Substitutions in a minibinder against a Drosophila cystatin-like protein

The surface covered by the binder ran along the target's hydrophobic N-terminal helix, across an acidic stretch, and onto neighbouring loops, one of them bearing a tryptophan. The target was the cystatin-like protein of Drosophila melanogaster, and the binder was a 64-residue design that met it with two helices.

Target sequence: MNVVKSLCILGLVLVSLIATQAADEQVVGGVSQLEGNSRKEALELLDATLAQLATGDGPSYKAINVTSVTGQVVAGSLNTYEVELDNGSDKKQCTVKIWTQPWLKENGTNIKIKCSGDDGELDRTW

Starting binder: SEEEMEGLIEYIITIMTKAIITMIKLQKNPGSKEAKEYKRELIRLAPLLISGMAELLRVEAELQ

Structure prediction before any mutation:
Amino acid sequence: MNVVKSLCILGLVLVSLIATQAADEQVVGGVSQLEGNSRKEALELLDATLAQLATGDGPSYKAINVTSVTGQVVAGSLNTYEVELDNGSDKKQCTVKIWTQPWLKENGTNIKIKCSGDDGELDRTW
Amino acid sequence: SEEEMEGLIEYIITIMTKAIITMIKLQKNPGSKEAKEYKRELIRLAPLLISGMAELLRVEAELQ
């Protein structure tokens, strides 16, 4: 049995154990609010991703009020933030979507930012 | 590619490690105020593990 098959068998066993120990907290639906440590990690990702956006030719945004953080599983994860962004001059209410595929060496992070009053959506991958 | 497959294996092991640590914390303190948080973390990790394994199998199939 090769390493991929062995890993997947162990993973299925672990998923089964999770189901037995955490079933009473099951959240219905594909999109869930992130709380506790998951929310903390998602907020750290938001700050890091905005900082990386600022190092290129993208805008310099600072997150100052995050009202909602949700996550969903795709190829990787997709976090959606309802957040107030400050560009140094103005503050705008925005929806930020960060899609990560942590196994990719390149192009594993995508950010989409749509703010109220803006005509378009900013979209960057690195 | 082989880089992508190696990255997926590492990613999957990371998720499994987080899940095991979280399960140990839950078992040590099942009545604690943090127990609900541990259970929600496990529920969040399970689909990431499933999706990661599915992607690993897809990448392995493409390399053959």
């Amino acid at each position: 049995m090769n390493v991929v098959k062995s890993l997947c068998i162990l993973g299925l066993v672990l998923v089964s154990l999770i189901a037995t120990q955490a079933a009473d907290e099951q959240v219905v639906g594909g999109v869930s609010q992130l709380e506790g440590n998951s929310r903390k990690e998602a907020l750290e990702l938001l700050d890091a991703t905005l900082a990386q956006l600022a190092t290129g030719d993208g805008p310099s945004y600072k997150a100052i009020n995050v009202t909602s953080v949700t996550g969903q599983v795709v190829a990787g994860s997709l976090n959606t933030y309802e957040v107030e962004l400050d560009n140094g001059s103005d503050k705008k209410q925005c929806t930020v979507k960060i899609w990560t595929q942590p196994w990719l060496k390149e192009n594993g992070t995508n950010i989409k930012i749509k703010c109220s009053g803006d005509d378009g959506e900013l979209d960057r991958t690195w | 590619s082989e880089e992508e497959m190696e990255g997926l294996i590492e990613y999957i092991i990371t998720i499994m490690t987080k899940a095991i640590i979280t399960m140990i914390k839950l078992q040590k303190n099942p009545g604690s105020k943090e127990a609900k948080e541990y259970k929600r973390e496990l529920i969040r990790l399970a689909p990431l593990l499933i999706s990661g394994m599915a992607e690993l199998l897809r990448v392995e199939a493409e390399l053959q």

All structures were computer models, and the effects on binding were predicted from them rather than measured. Each step made one or more substitutions in the best design so far, called the reference, and was compared with it.

Our calculations indicated that the first substitution, I43→N in the binder's second helix, favored complex formation. The isoleucine had rested against target A22, E25 and Q26. Asparagine stayed against A22 and Q26 and added hydrogen bonds to the backbone of A22 and E25, so an amide probably suited this exposed main chain better than a hydrocarbon did. N43 was carried forward.

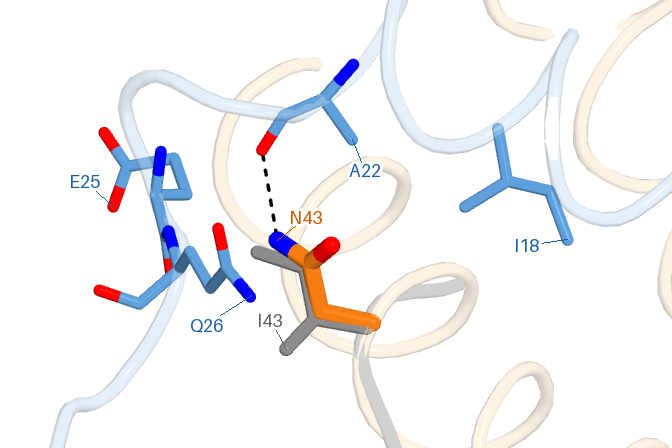
I43→N near target I18, A22, E25 and Q26, with the old side chain gray, the new one orange and target residues blue. These views use one predicted model apiece and draw its polar contacts as dashes; the description keeps to bonds found in a majority of the models.

The Y11→I variant, altered in the first helix, was predicted to bind worse than the reference. Isoleucine still reached target P102 and W103, but presumably matched their rings less well than a flat aromatic side chain. Binder contacts with target V73, V74 and L104 also disappeared, and Y11 was kept.

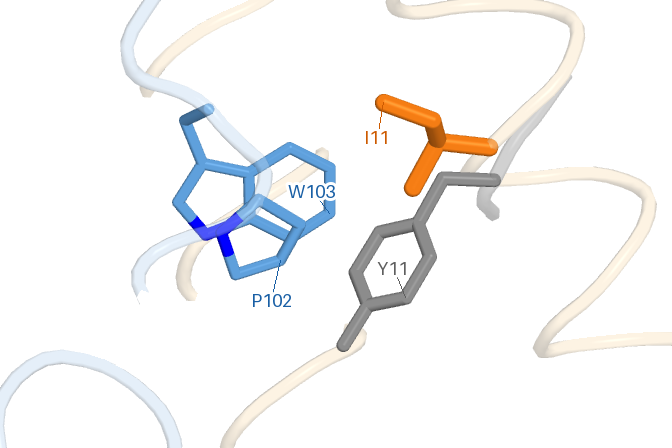
Y11→I beside target P102 and W103.

For E60→Y, near the end of the second helix, predicted binding was essentially unchanged. Tyrosine did what glutamate had done, hydrogen bonding to target N2 and lying against target V4. The reference retained E60.

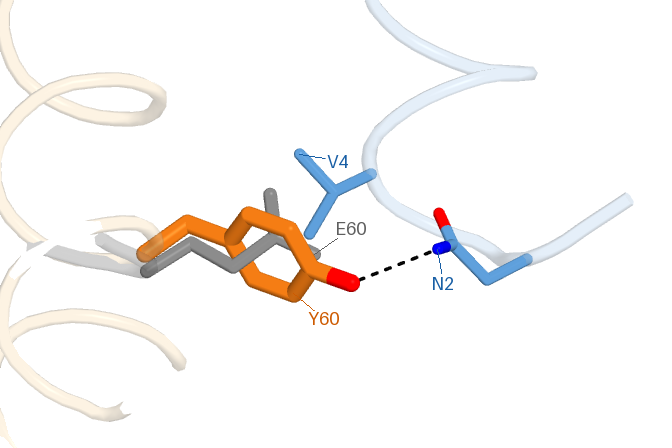
E60→Y beside target N2 and V4.

The S51→D variant, in the second helix, was expected to bind more avidly than the reference. Serine had hydrogen bonded to the backbone of target V74. Aspartate bonded instead to the backbone of target A75 and G76 and sat against V73 and A75, while binder E55 also reached A75. A carboxylate is a good acceptor for backbone NH groups, which may explain its fit to this loop. D51 joined N43 in the reference.

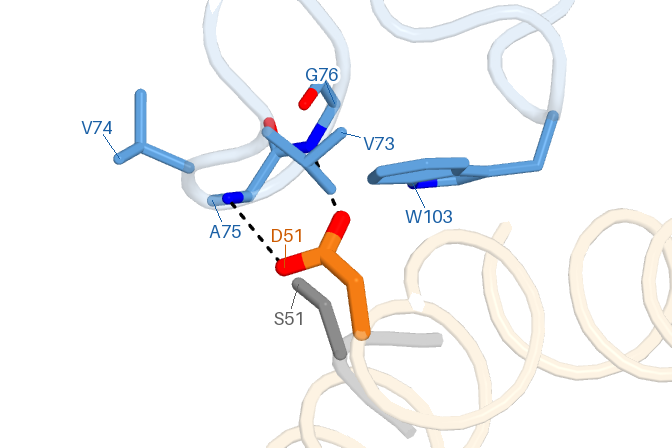
S51→D with target V73, V74, A75, G76 and W103.

With L8→T in the first helix, predicted binding fell sharply. Leucine had packed against target W103, which the shorter, more polar threonine hardly reached. Lost hydrophobic cover on the tryptophan was a likely cause, although contacts along the target helix shifted too. L8 stayed.

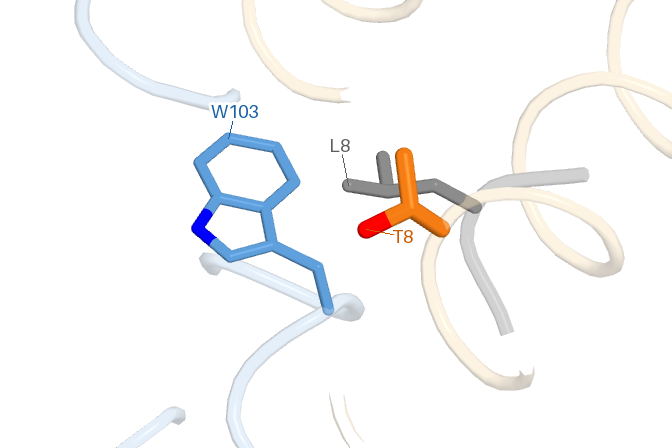
L8→T beside target W103.

Our calculations indicated that K36→Q, in the second helix, was neutral toward complex formation. Lysine had leaned on target E25, whereas glutamine only grazed target D24 and E25. The positive charge seemed to contribute little despite its acidic neighbours, and the reference was left alone.

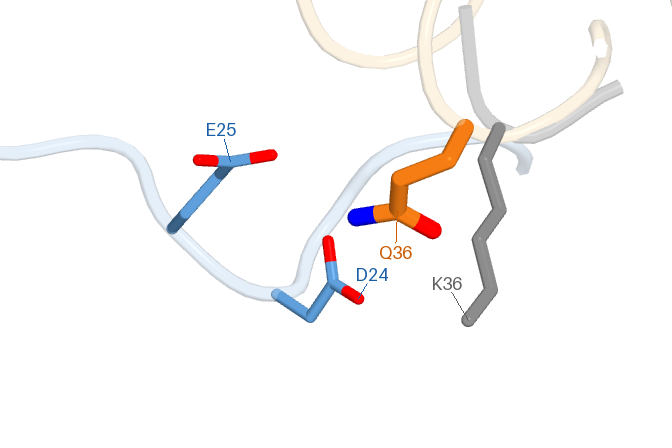
K36→Q near target D24 and E25.

The K36→I variant was compared with the same reference, and its predicted binding was equivalent. Isoleucine made only marginal contact with target E25. With charged, polar and hydrophobic residues faring alike, the position appeared peripheral. K36 remained.

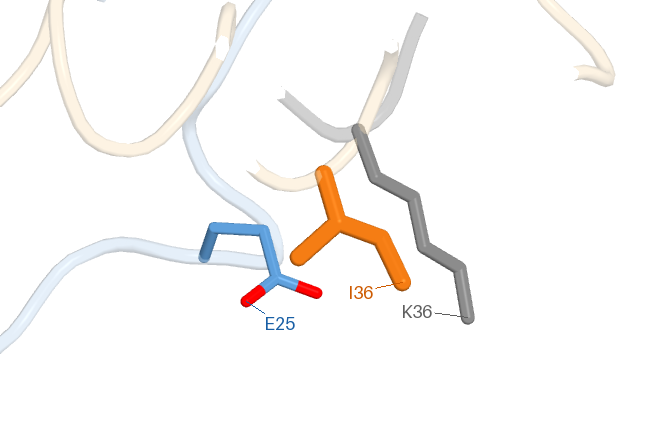
K36→I near target E25.

For D51→G, the prediction was greatly weakened binding. Glycine had no stable contact with the target, giving up both the packing and the hydrogen bonds to target A75 and G76. A salt bridge from binder E3 to target K105 went as well. Glycine may also have loosened the helix, and D51 was retained.

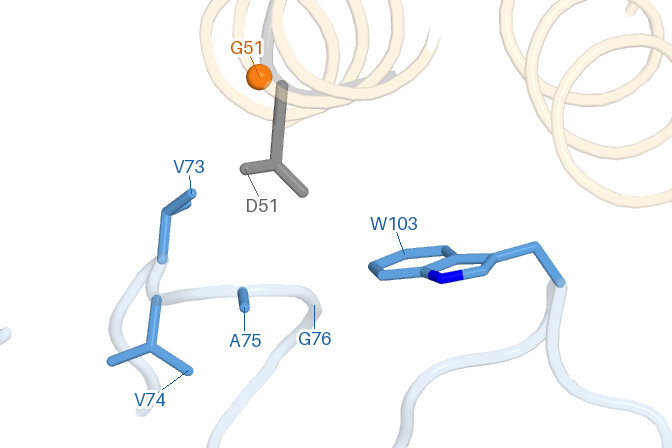
D51→G with target V73, V74, A75, G76 and W103.

The variant combining L8→F and E60→S was expected to bind far less avidly than the reference. Phenylalanine still lay on target W103, and serine kept target V4 but lost the hydrogen bond to target N2. Binder I12 and A19 came away from target L7 and L14. This step could not separate the two substitutions, and neither was kept.

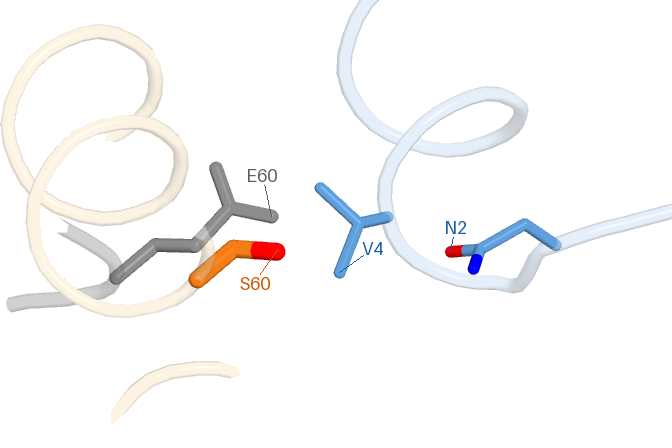
E60→S beside target N2 and V4.

With M5→E and L8→F together, predicted binding was far down. Binder position 5 only brushed target V4 before and after, and phenylalanine again met target W103. The same contacts with target L7 and L14 were lost, hinting that the larger ring disturbed the seating of the first helix, though a new charge near a hydrophobic surface could also have contributed. The pair was dropped.

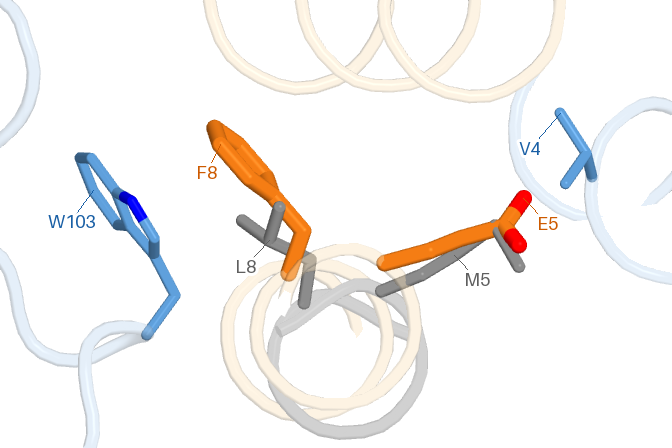
L8→F and M5→E with target V4 and W103.

Our calculations indicated that A19→I, in the first helix, made little difference to complex formation. Isoleucine kept alanine's contact with target L14 and extended to target I18, but binder I12, I20 and N43 lost packing on target L7, L14 and A22, respectively. Gains and losses may have cancelled, and A19 stayed.

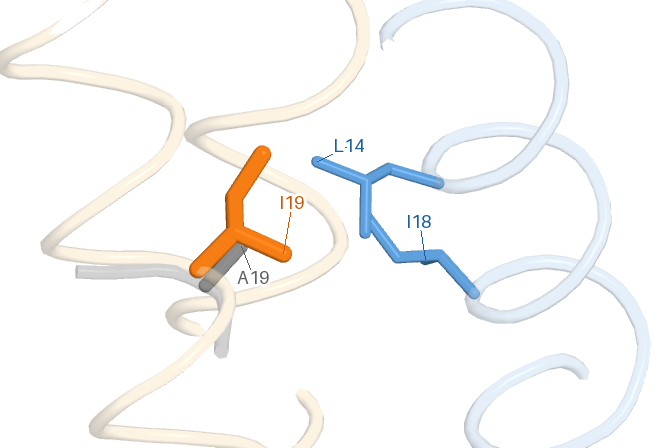
A19→I beside target L14 and I18.

The variant carrying D51→L and E60→L was predicted to bind far worse than the reference. L51 touched target V73 but could not hydrogen bond to the loop through its side chain. L60 lay against target M1 and V4 without the bond to N2. The result agreed with a need for polar bonding at position 51, as glycine had suggested, though either leucine could have contributed. Both were discarded.

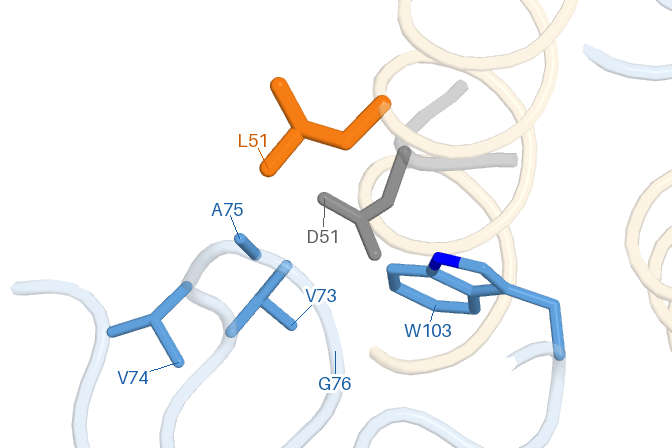
D51→L with target V73, V74, A75, G76 and W103.

For L49→M in the second helix, computed binding was about the same. Leucine had fitted against target G11, L14 and V15, and methionine held on to L14 and V15. Another hydrophobic residue of similar size was apparently adequate, even with some nearby packing lost. L49 was kept.

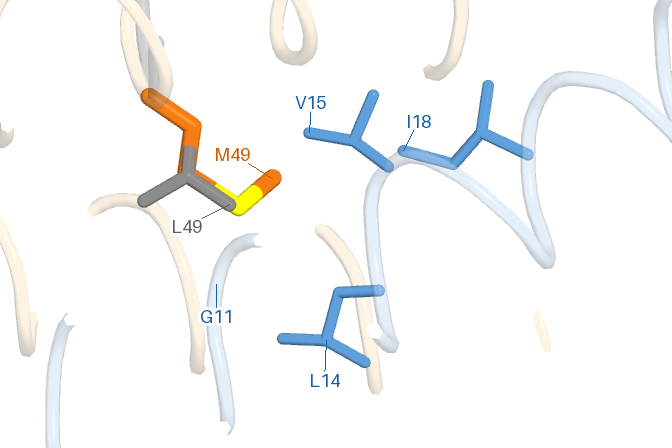
L49→M with target G11, L14, V15 and I18.

The variant with P47→A and E60→Y was expected to bind more avidly than the reference. Proline, within the second helix, had scarcely reached target V73, whereas alanine settled against it. Tyrosine preserved the contacts with target N2 and V4. Elsewhere, binder K18 gained a salt bridge with target E41, and binder R44 met target L34. Since E60→Y alone had been neutral in an earlier reference, removing a helix-distorting proline was the likelier cause, but P47→A was never tried alone. Both were carried forward.

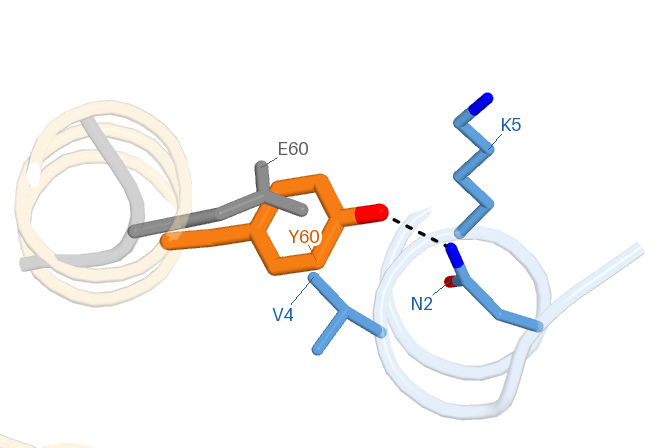
E60→Y with target N2, V4 and K5.

With L8→F alone, predicted binding was down from the new reference. Phenylalanine contacted target W103 as leucine had, so the contacts did not explain the loss. Together with the threonine result, it suggested a site suited to leucine's size and shape. L8 remained.

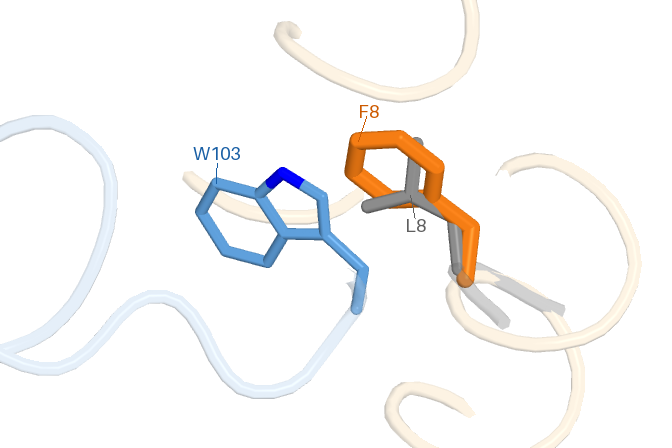
L8→F beside target W103.

Our calculations indicated that E37→R with L42→E, both in the second helix, strongly disfavored complex formation. Arginine lay against target E35 and G36, which glutamate had only skimmed. At position 42, a carboxylate replaced leucine against the hydrophobic target I18, probably a costly place for a charge. Salt bridges from binder K39 and R40 to target D24 and E25 also broke. Neither substitution was tested separately, and neither was adopted.

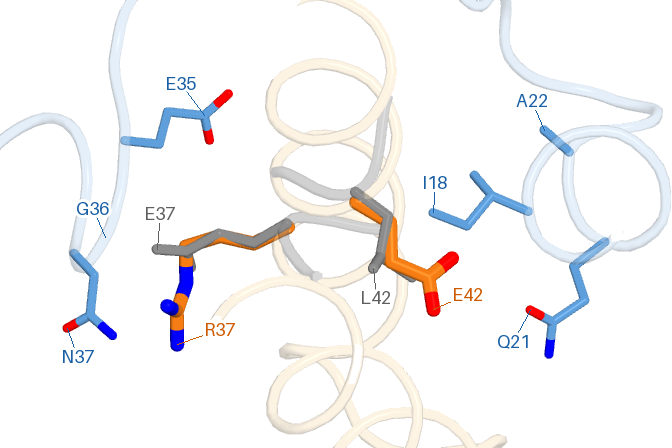
E37→R and L42→E with target I18, Q21, A22, E35, G36 and N37.

The variant pairing E4→L with K39→Y was judged worse than the reference in predicted binding. In the first helix, glutamate had rested on target L104, while leucine only brushed W103 and L104. In the second, tyrosine kept lysine's contacts with target A22 and E25 and added Q21, but gave up the salt bridge to D24. Losing that charge pair may have mattered, though its share was not isolated. The reference stood.

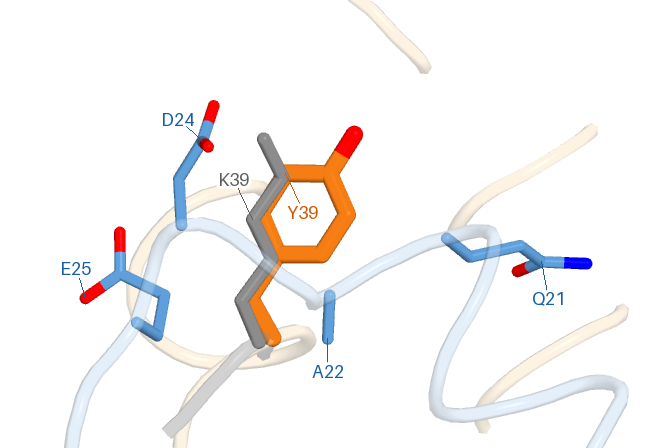
K39→Y with target Q21, A22, D24 and E25.

For L48→I in the second helix, the prediction was weaker binding. Leucine had packed against target V73, and its isomer hardly touched it. Branching closer to the backbone probably cost the side chain its reach, and L48 was retained.

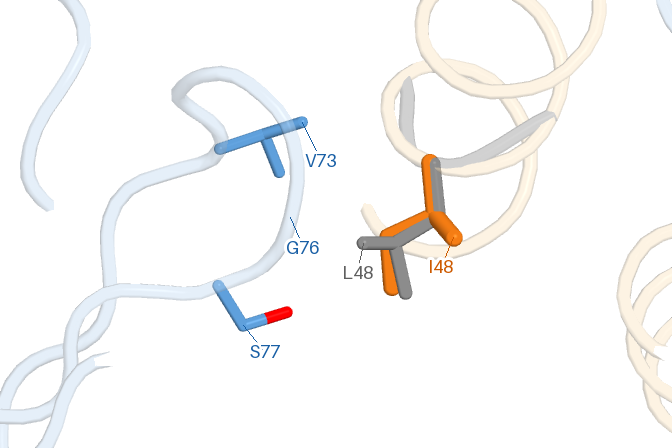
L48→I with target V73, G76 and S77.

The best design overall carried I43→N, P47→A, S51→D and E60→Y. It was predicted to bind far better than the starting design, and its interface was modelled with confidence.

Final binder: SEEEMEGLIEYIITIMTKAIITMIKLQKNPGSKEAKEYKRELNRLAALLIDGMAELLRVYAELQ

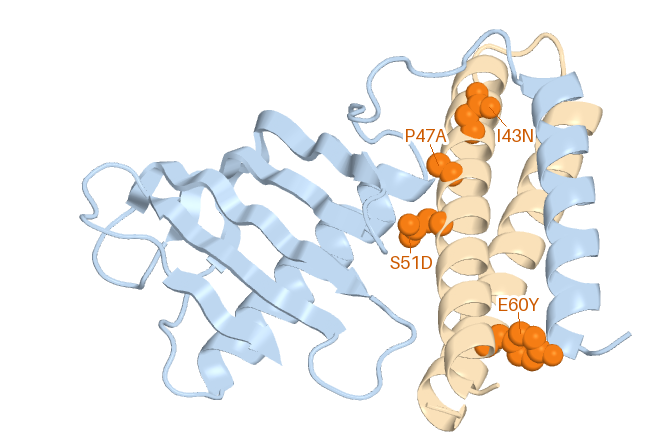
The whole final complex, with the target pale blue, the binder pale orange and the side chains that differ from the start as orange spheres.

The predictions favored a binder that combined close hydrophobic packing with hydrogen bonds to the target's backbone. The clearest polar preferences were asparagine at 43, facing target A22 and E25, and aspartate at 51, facing target A75 and G76. Target W103 was best served by leucine at 8 and tyrosine at 11, and target V73 by leucine at 48 and probably alanine rather than proline at 47. Binder M16, L42, L49 and M53 gave the target's N-terminal helix a nonpolar partner, while binder K18, K39 and R40 paired with acidic target residues, although most of these were not tested individually.

The single substitutions tried at binder positions 19, 36, 49 and 60 made little predicted difference. The calculations argued against threonine or phenylalanine at 8, isoleucine at 11 or 48, and removing the hydrogen bonding side chain at 51. On the less direct evidence of paired substitutions, they also discouraged placing a charge at 42 or giving up the lysine at 39.